# Supplementary Note: Sequence changes in a helical minibinder for a sulfite-reduction oxidoreductase

An exposed phenylalanine sits among arginines on the target's surface, so a binder here must offer both a greasy face and well-placed negative charge. The target is an oxidoreductase from Alphaproteobacteria, probably involved in sulfite reduction; the sequence used may be one domain of it. Nothing here was measured in a binding experiment: structures and outcomes alike are computed.

Target sequence: MPLIKNGAIAEDAWQFPADDAPLPGQGPVAISLERWQREREVLQARRAPLGLLVKSDTQVEDFAADLAEFELIALDFPTFRDGRPYSAARLLRERHGYTGELRAVGDVSRDQFLFMHRCGFDAFQVSSGGALEGWLRAVSEISIWYQPTGDPRGALGTLRHRRAAAE

Starting binder sequence: SKEEKMLEELEEAIEAFERLLAMIVKHYRRTKKKGEEAKKIFITGLENLIEMFKYDVERILKKYQ

Predicted complex (target, then binder):
């Protein structure tokens, strides 16, 4: 599936093995919260980045203590009208200070890119190549209008998450 | 207190709602061509914001029951 990150098509090195499938020997993997809880020690022993795939009915508080373990959190939209992934994204960024990749997956709508971005999402998994051009146009239009012409926070070269997610 | 923490979280949710509402309205005002697509984006954005806020309030009230 195409991945849009930082306003452009990006390579996606992340693997999303099924809960009952063996973990790949190497490379970054994203797993369910249930699998993380069941296989914590094995997953922590890997020498590759870990990610978490979160269903919309999961409370952020159920995994907030472990955020430092994950370089990726992918929030699943069962439908683009579900408000729960938006709420989770805001909590992760604003209350818990999560600075890793926050990815929208599932039924994501390009028409809501601005809203998703403002809630804290910075990566978008596009379901088909036919939708990709529309996504790139939407991302480009937002970047033009909402990128400051100068460094708005005096630290454009830093990864201060607050600038990227909230303001 | 437990009640005071609940009120603080509600205030945070209200602030987020107000900020996002202002963003949606501002974006619609800046749209040069207000056709069916722009109107649909605006309305759907408001609906998504309302659903997010409803969930925020429900979560907070349940957390502090």
């Amino acid at each position: 599936m195409p991945l849009i990150k930082n306003g452009a098509i990006a390579e996606d090195a992340w693997q999303f093995p099924a809960d009952d499938a063996p973990l790949p020997g190497q490379g970054p993997v994203a797993i369910s919260l249930e699998r993380w809880q069941r296989e914590r020690e094995v997953l922590q022993a890997r020498r590759a980045p870990l990610g978490l795939l979160v269903k919309s009915d999961t409370q952020v508080e159920d995994f907030a203590a472990d955020l430092a373990e994950f370089e990726l959190i992918a929030l699943d939209f069962p439908t683009f009208r579900d408000g729960r992934p938006y709420s989770a994204a805001r909590l992760l960024r604003e209350r818990h200070g999560y600075t890793g990749e926050l990815r929208a997956v599932g039924d994501v709508s390009r028409d809501q890119f601005l809203f998703m971005h403002r809630c804290g999402f910075d990566a978008f998994q596009v379901s088909s190549g036919g939708a990709l051009e529309g996504w790139l146009r939407a991302v480009s239009e937002i970047s033009i209008w909402y990128q400051p012409t100068g460094d708005p926070r005096g630290a454009l070269g830093t990864l201060r998450h607050r600038r990227a997610a909230a303001e | 207190s437990k009640e005071e923490k609940m009120l603080e979280e509600l205030e945070e949710a209200i602030e987020a709602f107000e900020r996002l509402l202002a963003m949606i309205v501002k974006h619609y005002r800046r749209t040069k061509k207000k056709g069916e697509e722009a109107k649909k984006i605006f309305i759907t954005g408001l609906e998504n914001l309302i659903e997010m806020f409803k969930y925020d309030v429900e979560r907070i009230l349940k957390k502090y029951q």

The phenylalanine is F115 of the target. Around it lie the target's Y86, L114 and R118, with R90, E94 and R95 along one side and R81, R110, D111 and Q112 towards another. The 65-residue binder covers this surface with two helices. In the starting model, L20, M23 and I24 of helix 1 and N48 and L49 of helix 2 packed against F115, while E9, E12 and D56 paired with target arginines. Each step below altered one or two binder residues in the best design so far, called the incumbent.

## 1. D to Q at position 56

D56, on helix 2 of the binder, hydrogen-bonded to the target's S87 and formed a salt bridge with its R90. The change kept a polar side chain but removed the negative charge.

The variant ranked far lower than the starting design, which remained the incumbent. No dependable arrangement of the complex was predicted, so there are no new contacts to describe. The likely reason is that neutral glutamine could not replace the charge pairing with R90.

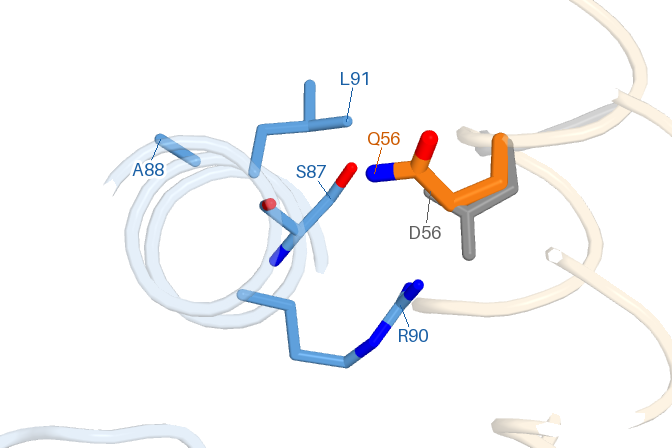
D to Q at position 56, with the old side chain gray, the new one orange and target residues S87, A88, R90 and L91 blue, the variant laid onto the earlier design's pose. Each close-up shows one of several predicted models, with close polar atoms joined by dashes; the text follows the consensus of the predictions, so the two can differ.

## 2. N to S at position 48 and E to Q at position 51

Both residues sit on helix 2. N48 hydrogen-bonded to the target's Y86 and Q112 and packed against Y86 and F115. E51 lay at the margin, making only slight contact with R81 and G83.

Predicted affinity increased, and the double variant became the incumbent. S48 kept its packing and its hydrogen bond to Y86 but lost the one to Q112; Q51 stayed marginal. The pose shifted: binder K40 now packed against and paired with D111, and E37 paired with R110, while M23 lost F115, I41 lost D111 and R30 lost its hydrogen bond to the backbone of W145. The new opposite-charge pairs may have helped, but the two changes cannot be credited separately.

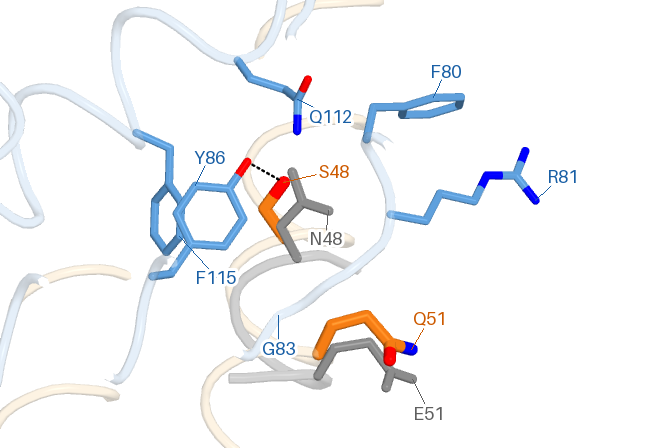
N to S at position 48 and E to Q at position 51, near target residues F80, R81, G83, Y86, Q112 and F115.

## 3. M to F at position 23 and L to M at position 49

In the incumbent, M23 on helix 1 packed against the target's L114 and R118, and L49 on helix 2 packed against F115.

The pair ranked lower, and the incumbent stayed. F23 did reach F115 as well as L114 and R118, but M49 packed on Y86 instead of F115. The pose moved again: L20 exchanged F115 for C119, I41 gained D111 and F115, and K40 and T44 lost their packing on D111. Phenylalanine's bulk may have pushed neighbouring contacts out of place, though the change at 49 could equally be involved.

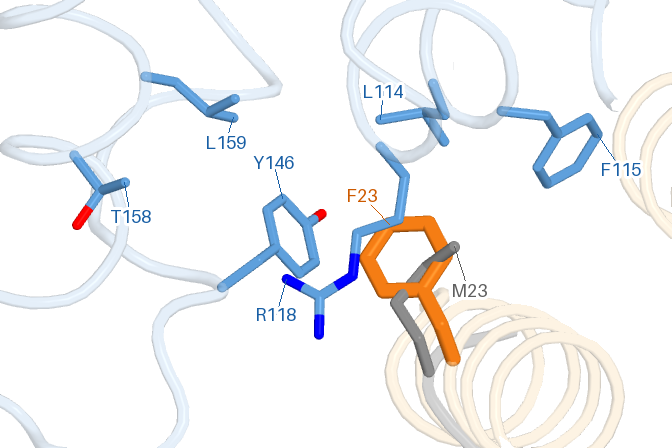
M to F at position 23, near target residues L114, F115, R118, Y146, T158 and L159.

## 4. Q to R at position 51 and Y to F at position 55

Q51 made slight contact with the target's R81 and G83. Y55, one turn further along helix 2, packed against R84.

This combination was predicted to destabilize the complex, and it was not carried forward. R51 packed on R81 and its side chain hydrogen-bonded to that residue's backbone, yet it also brought like charge close to R81. F55 packed on R84 and S87. Elsewhere, E37 lost its salt bridge with R110 and came near the like-charged E141. Repulsion between the two arginines is a plausible cost, but the loss of tyrosine's hydroxyl was not tested alone.

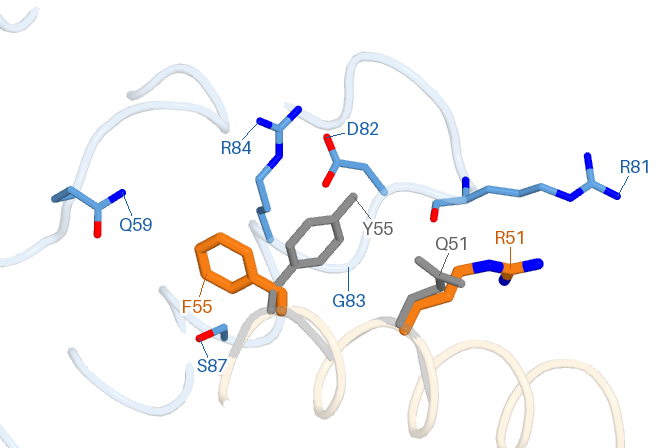
Y to F at position 55 and Q to R at position 51, near target residues Q59, R81, D82, G83, R84 and S87.

## 5. R to L at position 19 and Y to N at position 55

R19, on helix 1, formed a salt bridge with the target's E94 while lying close to the like-charged R90. Y55 packed against R84.

Predicted affinity fell by a large margin, leaving the incumbent in place. The complex no longer had a trustworthy predicted pose, so the fate of either contact is unknown. Leucine has no charge to offer E94, which probably mattered, but asparagine also removed an aromatic ring, and the two effects cannot be separated.

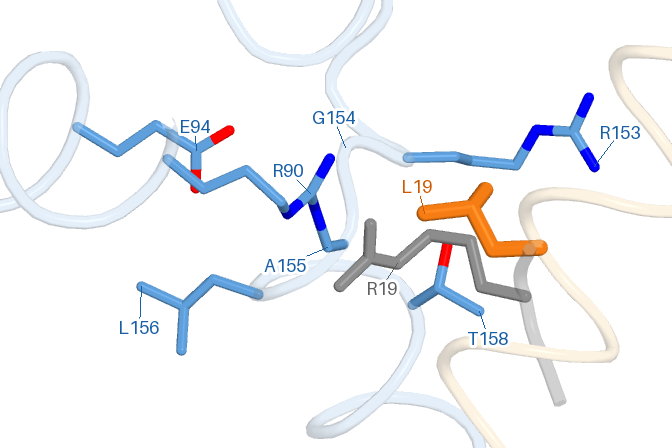
R to L at position 19, near target residues R90, E94, R153, G154, A155, L156 and T158.

## 6. A to P at position 16 and M to V at position 52

A16, on helix 1, packed against the target's R90. M52, on helix 2, covered Y86, S87 and R90.

The double variant ranked far worse, and the incumbent was kept. Once more the prediction gave no reliable pose. Proline fits poorly within a helix, so the change at 16 is a likely source of trouble; valine's shorter reach at 52 may have added to it.

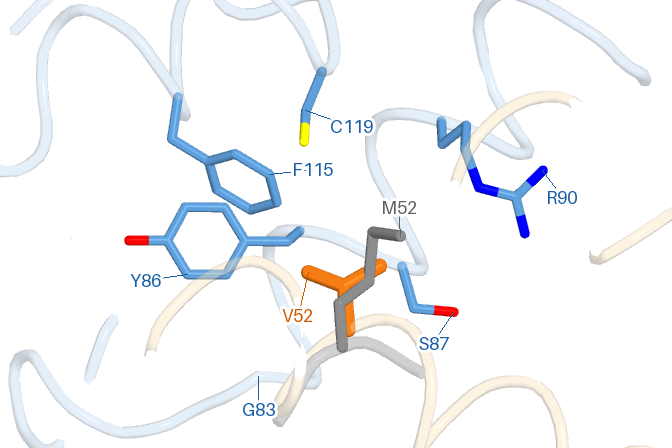
M to V at position 52, near target residues G83, Y86, S87, R90, F115 and C119, the variant laid onto the earlier design's pose.

## 7. M to G at position 23 and K to R at position 40

M23 packed against the target's L114 and R118. K40, on helix 2, packed against D111 and formed a salt bridge with it.

Together these changes were predicted to stabilize the complex, and the variant became the new incumbent. With no side chain at 23, the backbone of G23 hydrogen-bonded to R118. R40 retained both contacts with D111, despite sitting close to the like-charged R110. S48 exchanged its hydrogen bond to Y86 for one to Q112, and E37 lost its pairing with R110. Removing bulk at 23 may have eased the fit, but the share owed to each change is unresolved.

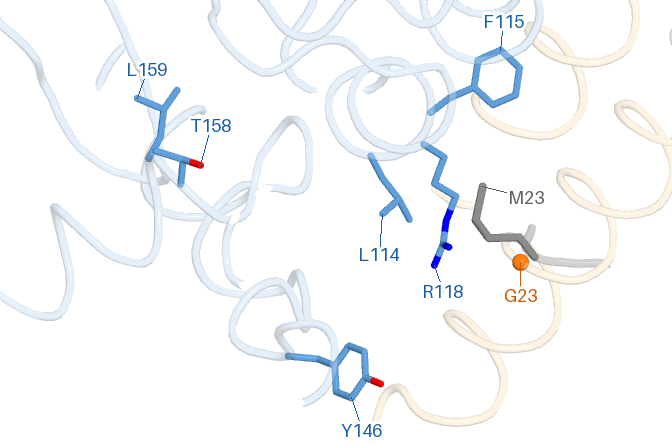
M to G at position 23, near target residues L114, F115, R118, Y146, T158 and L159.

## 8. E to W at position 9 and E to R at position 37

E9, near the start of helix 1, packed against the target's R95 and formed a salt bridge with it. E37, at the beginning of helix 2, only grazed R137.

The variant ranked worse than the incumbent, which was retained. W9 had little more than marginal contact with R95, whereas R37 gained a salt bridge with E141. H27 now packed on W145, and E15 came close to the like-charged E94. Tryptophan carries no charge to pair with R95, which may explain the loss better than the new pairing at 37 does.

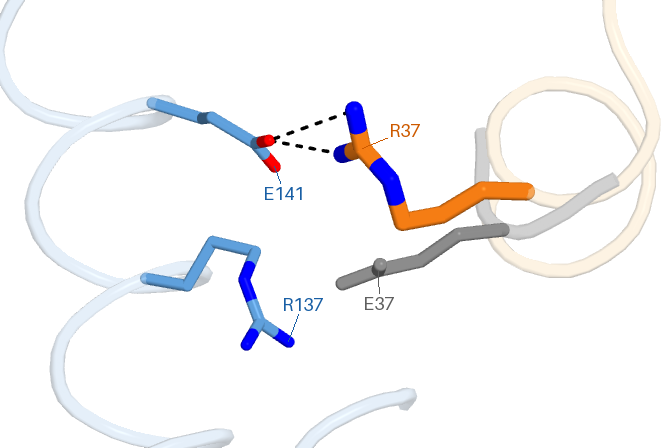
E to R at position 37, near target residues R137 and E141.

## 9. I to Y at position 24 and S to W at position 48

I24, on helix 1, packed against the target's F115. S48, facing it from helix 2, packed on Y86 and F115 and hydrogen-bonded to Q112.

A large drop in predicted affinity followed, and neither change was adopted. Y24 packed on L114 and F115, and W48 spread over F80, Y86, Q112 and F115, but the hydrogen bond to Q112 was gone. H27 gained W145 and M52 gained F115, while L20 lost F115, and R40 and T44 lost their packing on D111. Two bulky rings probably crowded this part of the interface, gaining surface at the expense of neighbours.

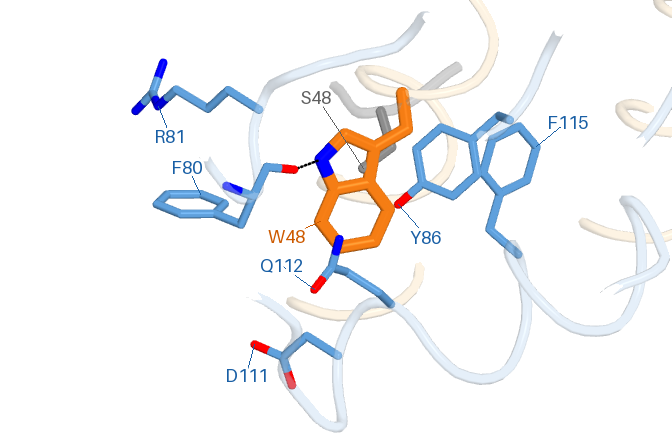
S to W at position 48, near target residues F80, R81, Y86, D111, Q112 and F115.

## 10. E to W at position 9 and R to T at position 19

E9 again packed against and paired with the target's R95, and R19 held its salt bridge with E94.

Predicted affinity decreased, so the incumbent was unchanged. W9 still packed on R95 but without a charge pair, and T19 had no lasting contact with the target. Binder R59 also moved away from the like-charged R90. Losing two opposite-charge pairs at once is the likely cause, with no way to divide the blame.

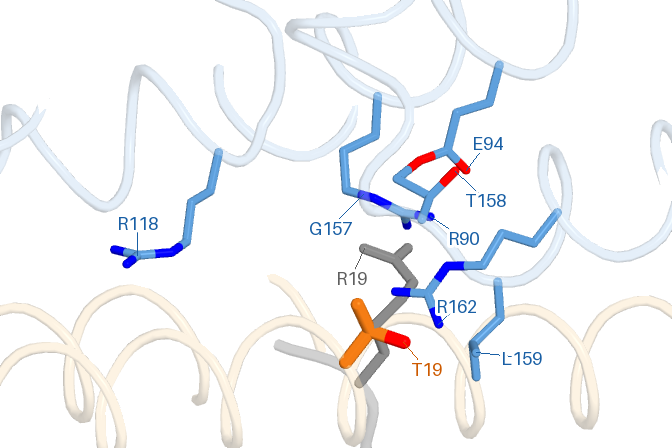
R to T at position 19, near target residues R90, E94, R118, G157, T158, L159 and R162.

## 11. I to V at position 41

I41, on helix 2, lay at the edge of the interface, in slight contact with the target's D111.

The result was essentially level with the incumbent, which stayed in place. V41 remained peripheral, lightly touching D111 and L114. Isoleucine and valine are both greasy and similar in size, so a small effect at this edge is unsurprising.

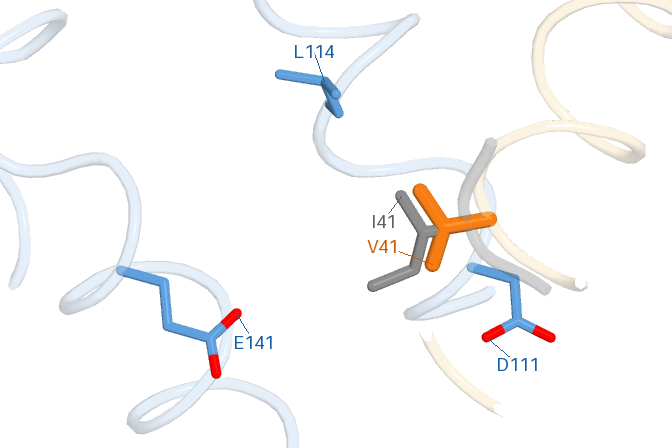
I to V at position 41, near target residues D111, L114 and E141.

## 12. E to D at position 12 and E to R at position 37

E12, on helix 1, formed a salt bridge with the target's R95. E37 made only fleeting contact with R137.

The pair was predicted to destabilize the complex and was set aside. Yet D12 paired with both R90 and R95, and R37 again paired with E141. On contacts alone the variant looks richer, so they do not explain its lower rank.

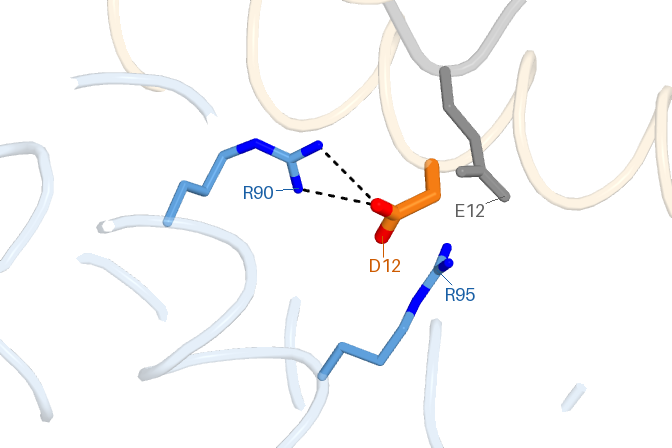
E to D at position 12, near target residues R90 and R95.

## 13. A to L at position 16 and G to P at position 45

A16 packed against the target's R90. G45, within helix 2, touched F115 only lightly.

This variant ranked far lower, and the incumbent held. L16 still packed on R90, and P45 lay loosely near D111, Q112 and F115. T44 gained F80 and M52 gained C119, but D56 lost its salt bridge with R90. Proline's poor fit within a helix is one probable cause, although leucine's added bulk was introduced at the same time.

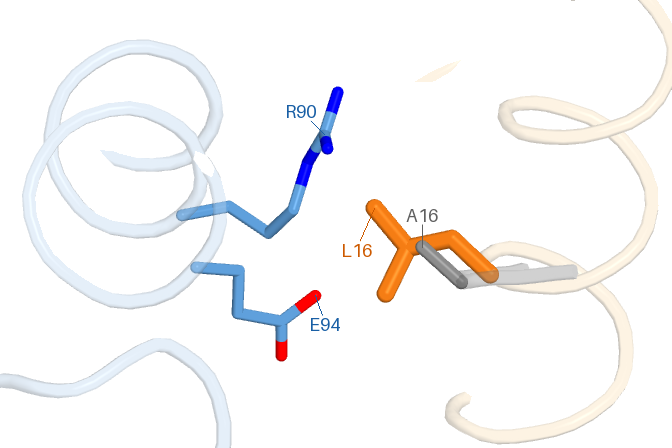
A to L at position 16, near target residues R90 and E94.

## 14. E to N at position 9 and D to T at position 56

E9 paired with the target's R95; D56 paired with R90 and hydrogen-bonded to S87.

Predicted affinity fell steeply, and the incumbent was not replaced. No convincing pose emerged for the complex. Both changes removed negative charge facing arginines, a likely reason for the collapse, though their separate effects remain unknown.

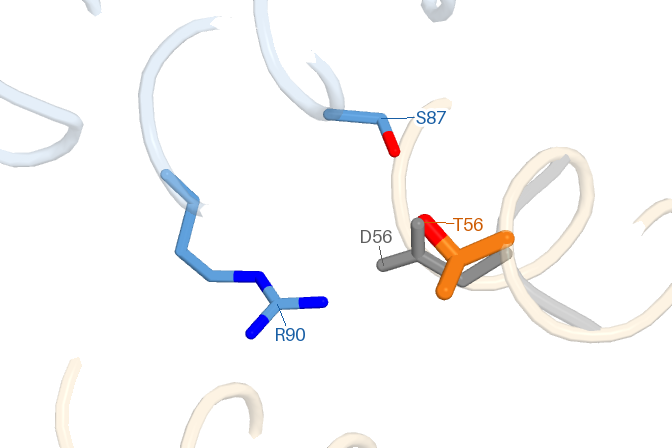
D to T at position 56, near target residues S87 and R90, the variant laid onto the earlier design's pose.

## 15. E to K at position 37 and E to R at position 47

Neither helix 2 residue was strongly engaged: E37 brushed the target's R137, and E47 had no lasting contact.

Even so, the double variant ranked far worse, and the incumbent remained. K37 formed a salt bridge with E141, R47 found no stable partner, and S48 lost its hydrogen bond to Q112. Swapping two negative charges for positive ones near an arginine-rich surface may have been unfavourable overall, despite the new pairing.

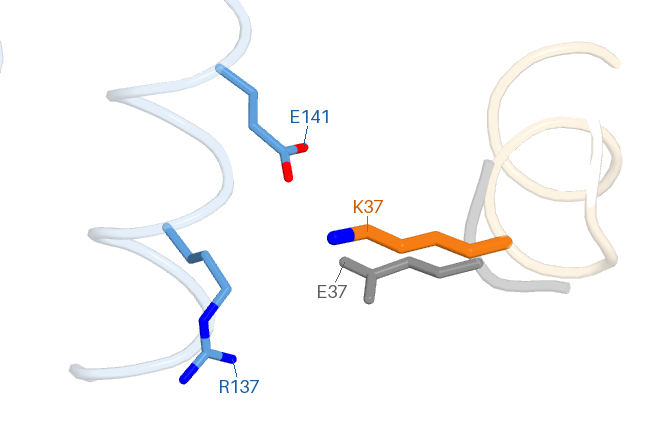
E to K at position 37, near target residues R137 and E141.

## 16. L to F at position 20 and K to N at position 63

L20, on helix 1, packed against the target's F115 and R118. K63, near the end of helix 2, paired with E61 but sat close to the like-charged R95.

Predicted affinity was practically unchanged, and the incumbent was kept. F20 reached R90 and C119 in addition to F115 and R118, while N63 made no lasting contact. K34 gained a salt bridge with E141 and M52 gained F115, but E9 lost its packing on R95. Wider aromatic packing may have offset the lost charge pair at 63.

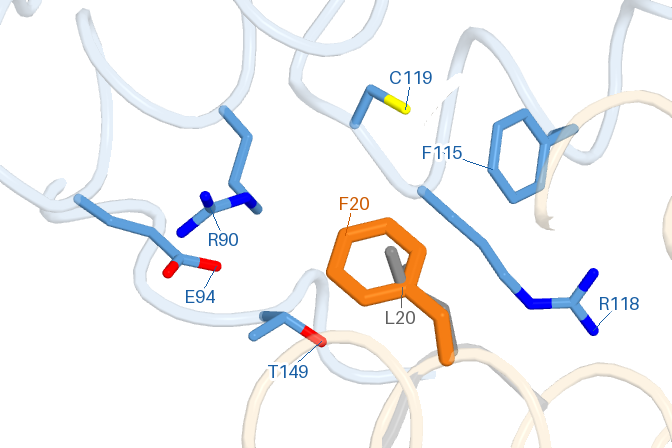
L to F at position 20, near target residues R90, E94, F115, R118, C119 and T149.

## 17. D to E at position 56

D56 still held its hydrogen bond to the target's S87 and its salt bridge with R90. This change preserved the charge and lengthened the side chain.

The longer acid ranked lower, and the incumbent stood. E56 kept both contacts and also packed on S87; R59 gained a salt bridge with E61 and moved away from R90. The listed contacts do not account for the decline. Glutamate's extra length may simply have suited the site less well.

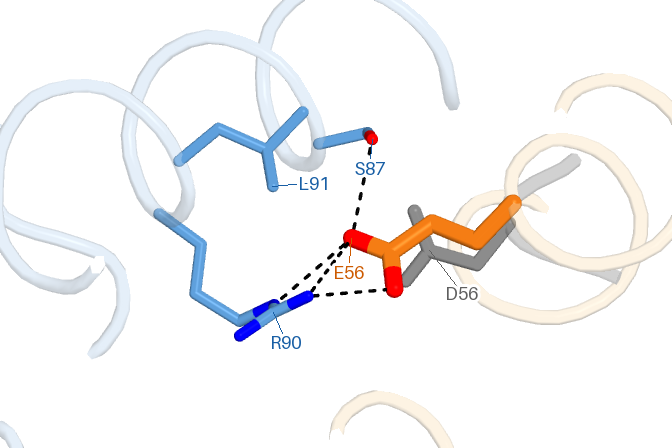
D to E at position 56, near target residues S87, R90 and L91.

## 18. Q to A at position 51

Q51 remained at the margin of helix 2, barely in contact with the target's R81 and G83.

Predicted affinity rose, and the variant became the incumbent. A51 had the same slight contacts, so they do not explain the gain. A smaller, nonpolar side chain may suit this edge, where there was little for glutamine's polar group to engage.

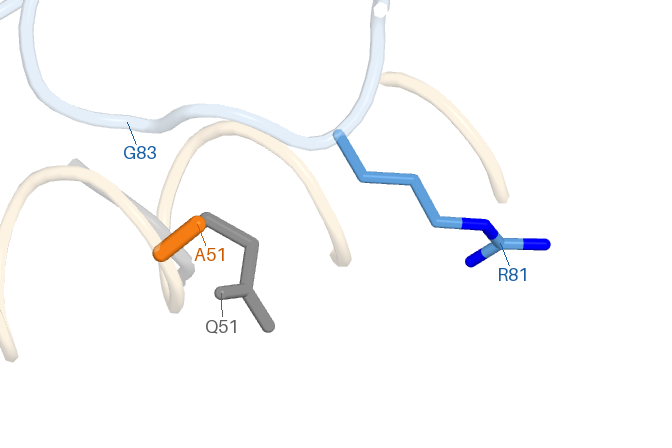
Q to A at position 51, near target residues R81 and G83.

## The best design

The variant from the last step was the best overall, and it ranked far higher than the starting design. It carried four differences from the start: G23, R40, S48 and A51.

Final binder sequence: SKEEKMLEELEEAIEAFERLLAGIVKHYRRTKKKGEEAKRIFITGLESLIAMFKYDVERILKKYQ

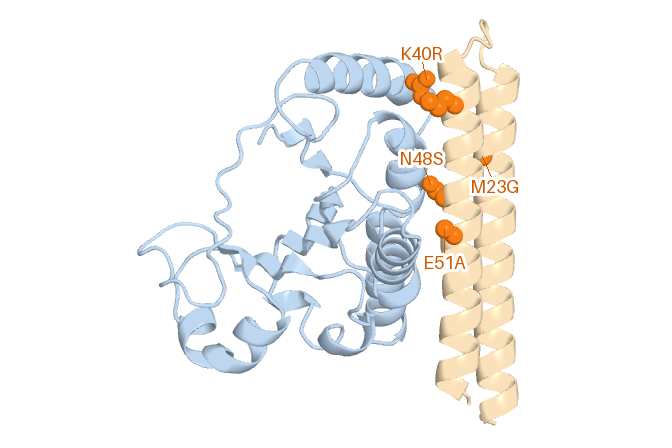
The whole final complex, with the target pale blue, the binder pale orange and the side chains that differ from the start shown as orange spheres.

## What this target wants from a binder

The predictions favor acids opposite the target's arginines. Position 56 is the clearest case: aspartate bridges S87 and R90, and even glutamate, tested alone, ranked lower. Glutamates at 9 and 12 face R95; every replacement tried there ranked lower, but always alongside another change.

Opposite the target's own acids, positive charge is favored: arginine at 19 for E94, and lysine or arginine at 40 for D111. Charge elsewhere needs care. Arginine at 51 met R81, and positive residues at 37 ranked lower in every combination despite pairing with E141.

Around F115 and Y86, the predictions favor greasy side chains at 20, 24, 49 and 52, with a small polar serine at 48 between them. Position 20 appeared to accept phenylalanine, and 41 accepted valine. Bulk is best avoided at 48, and probably at 23, where glycine belonged to a better-ranked pair and phenylalanine to a worse one. Small alanine is favored at 51 and seems prudent at 16. Tyrosine is the safer choice at 55, and proline within either helix is best avoided, though neither point was tested in isolation.

Finally, more contacts did not reliably mean a better rank. Several variants gained packing or salt bridges and still fell behind, so a new contact is best weighed against what its neighbours lose.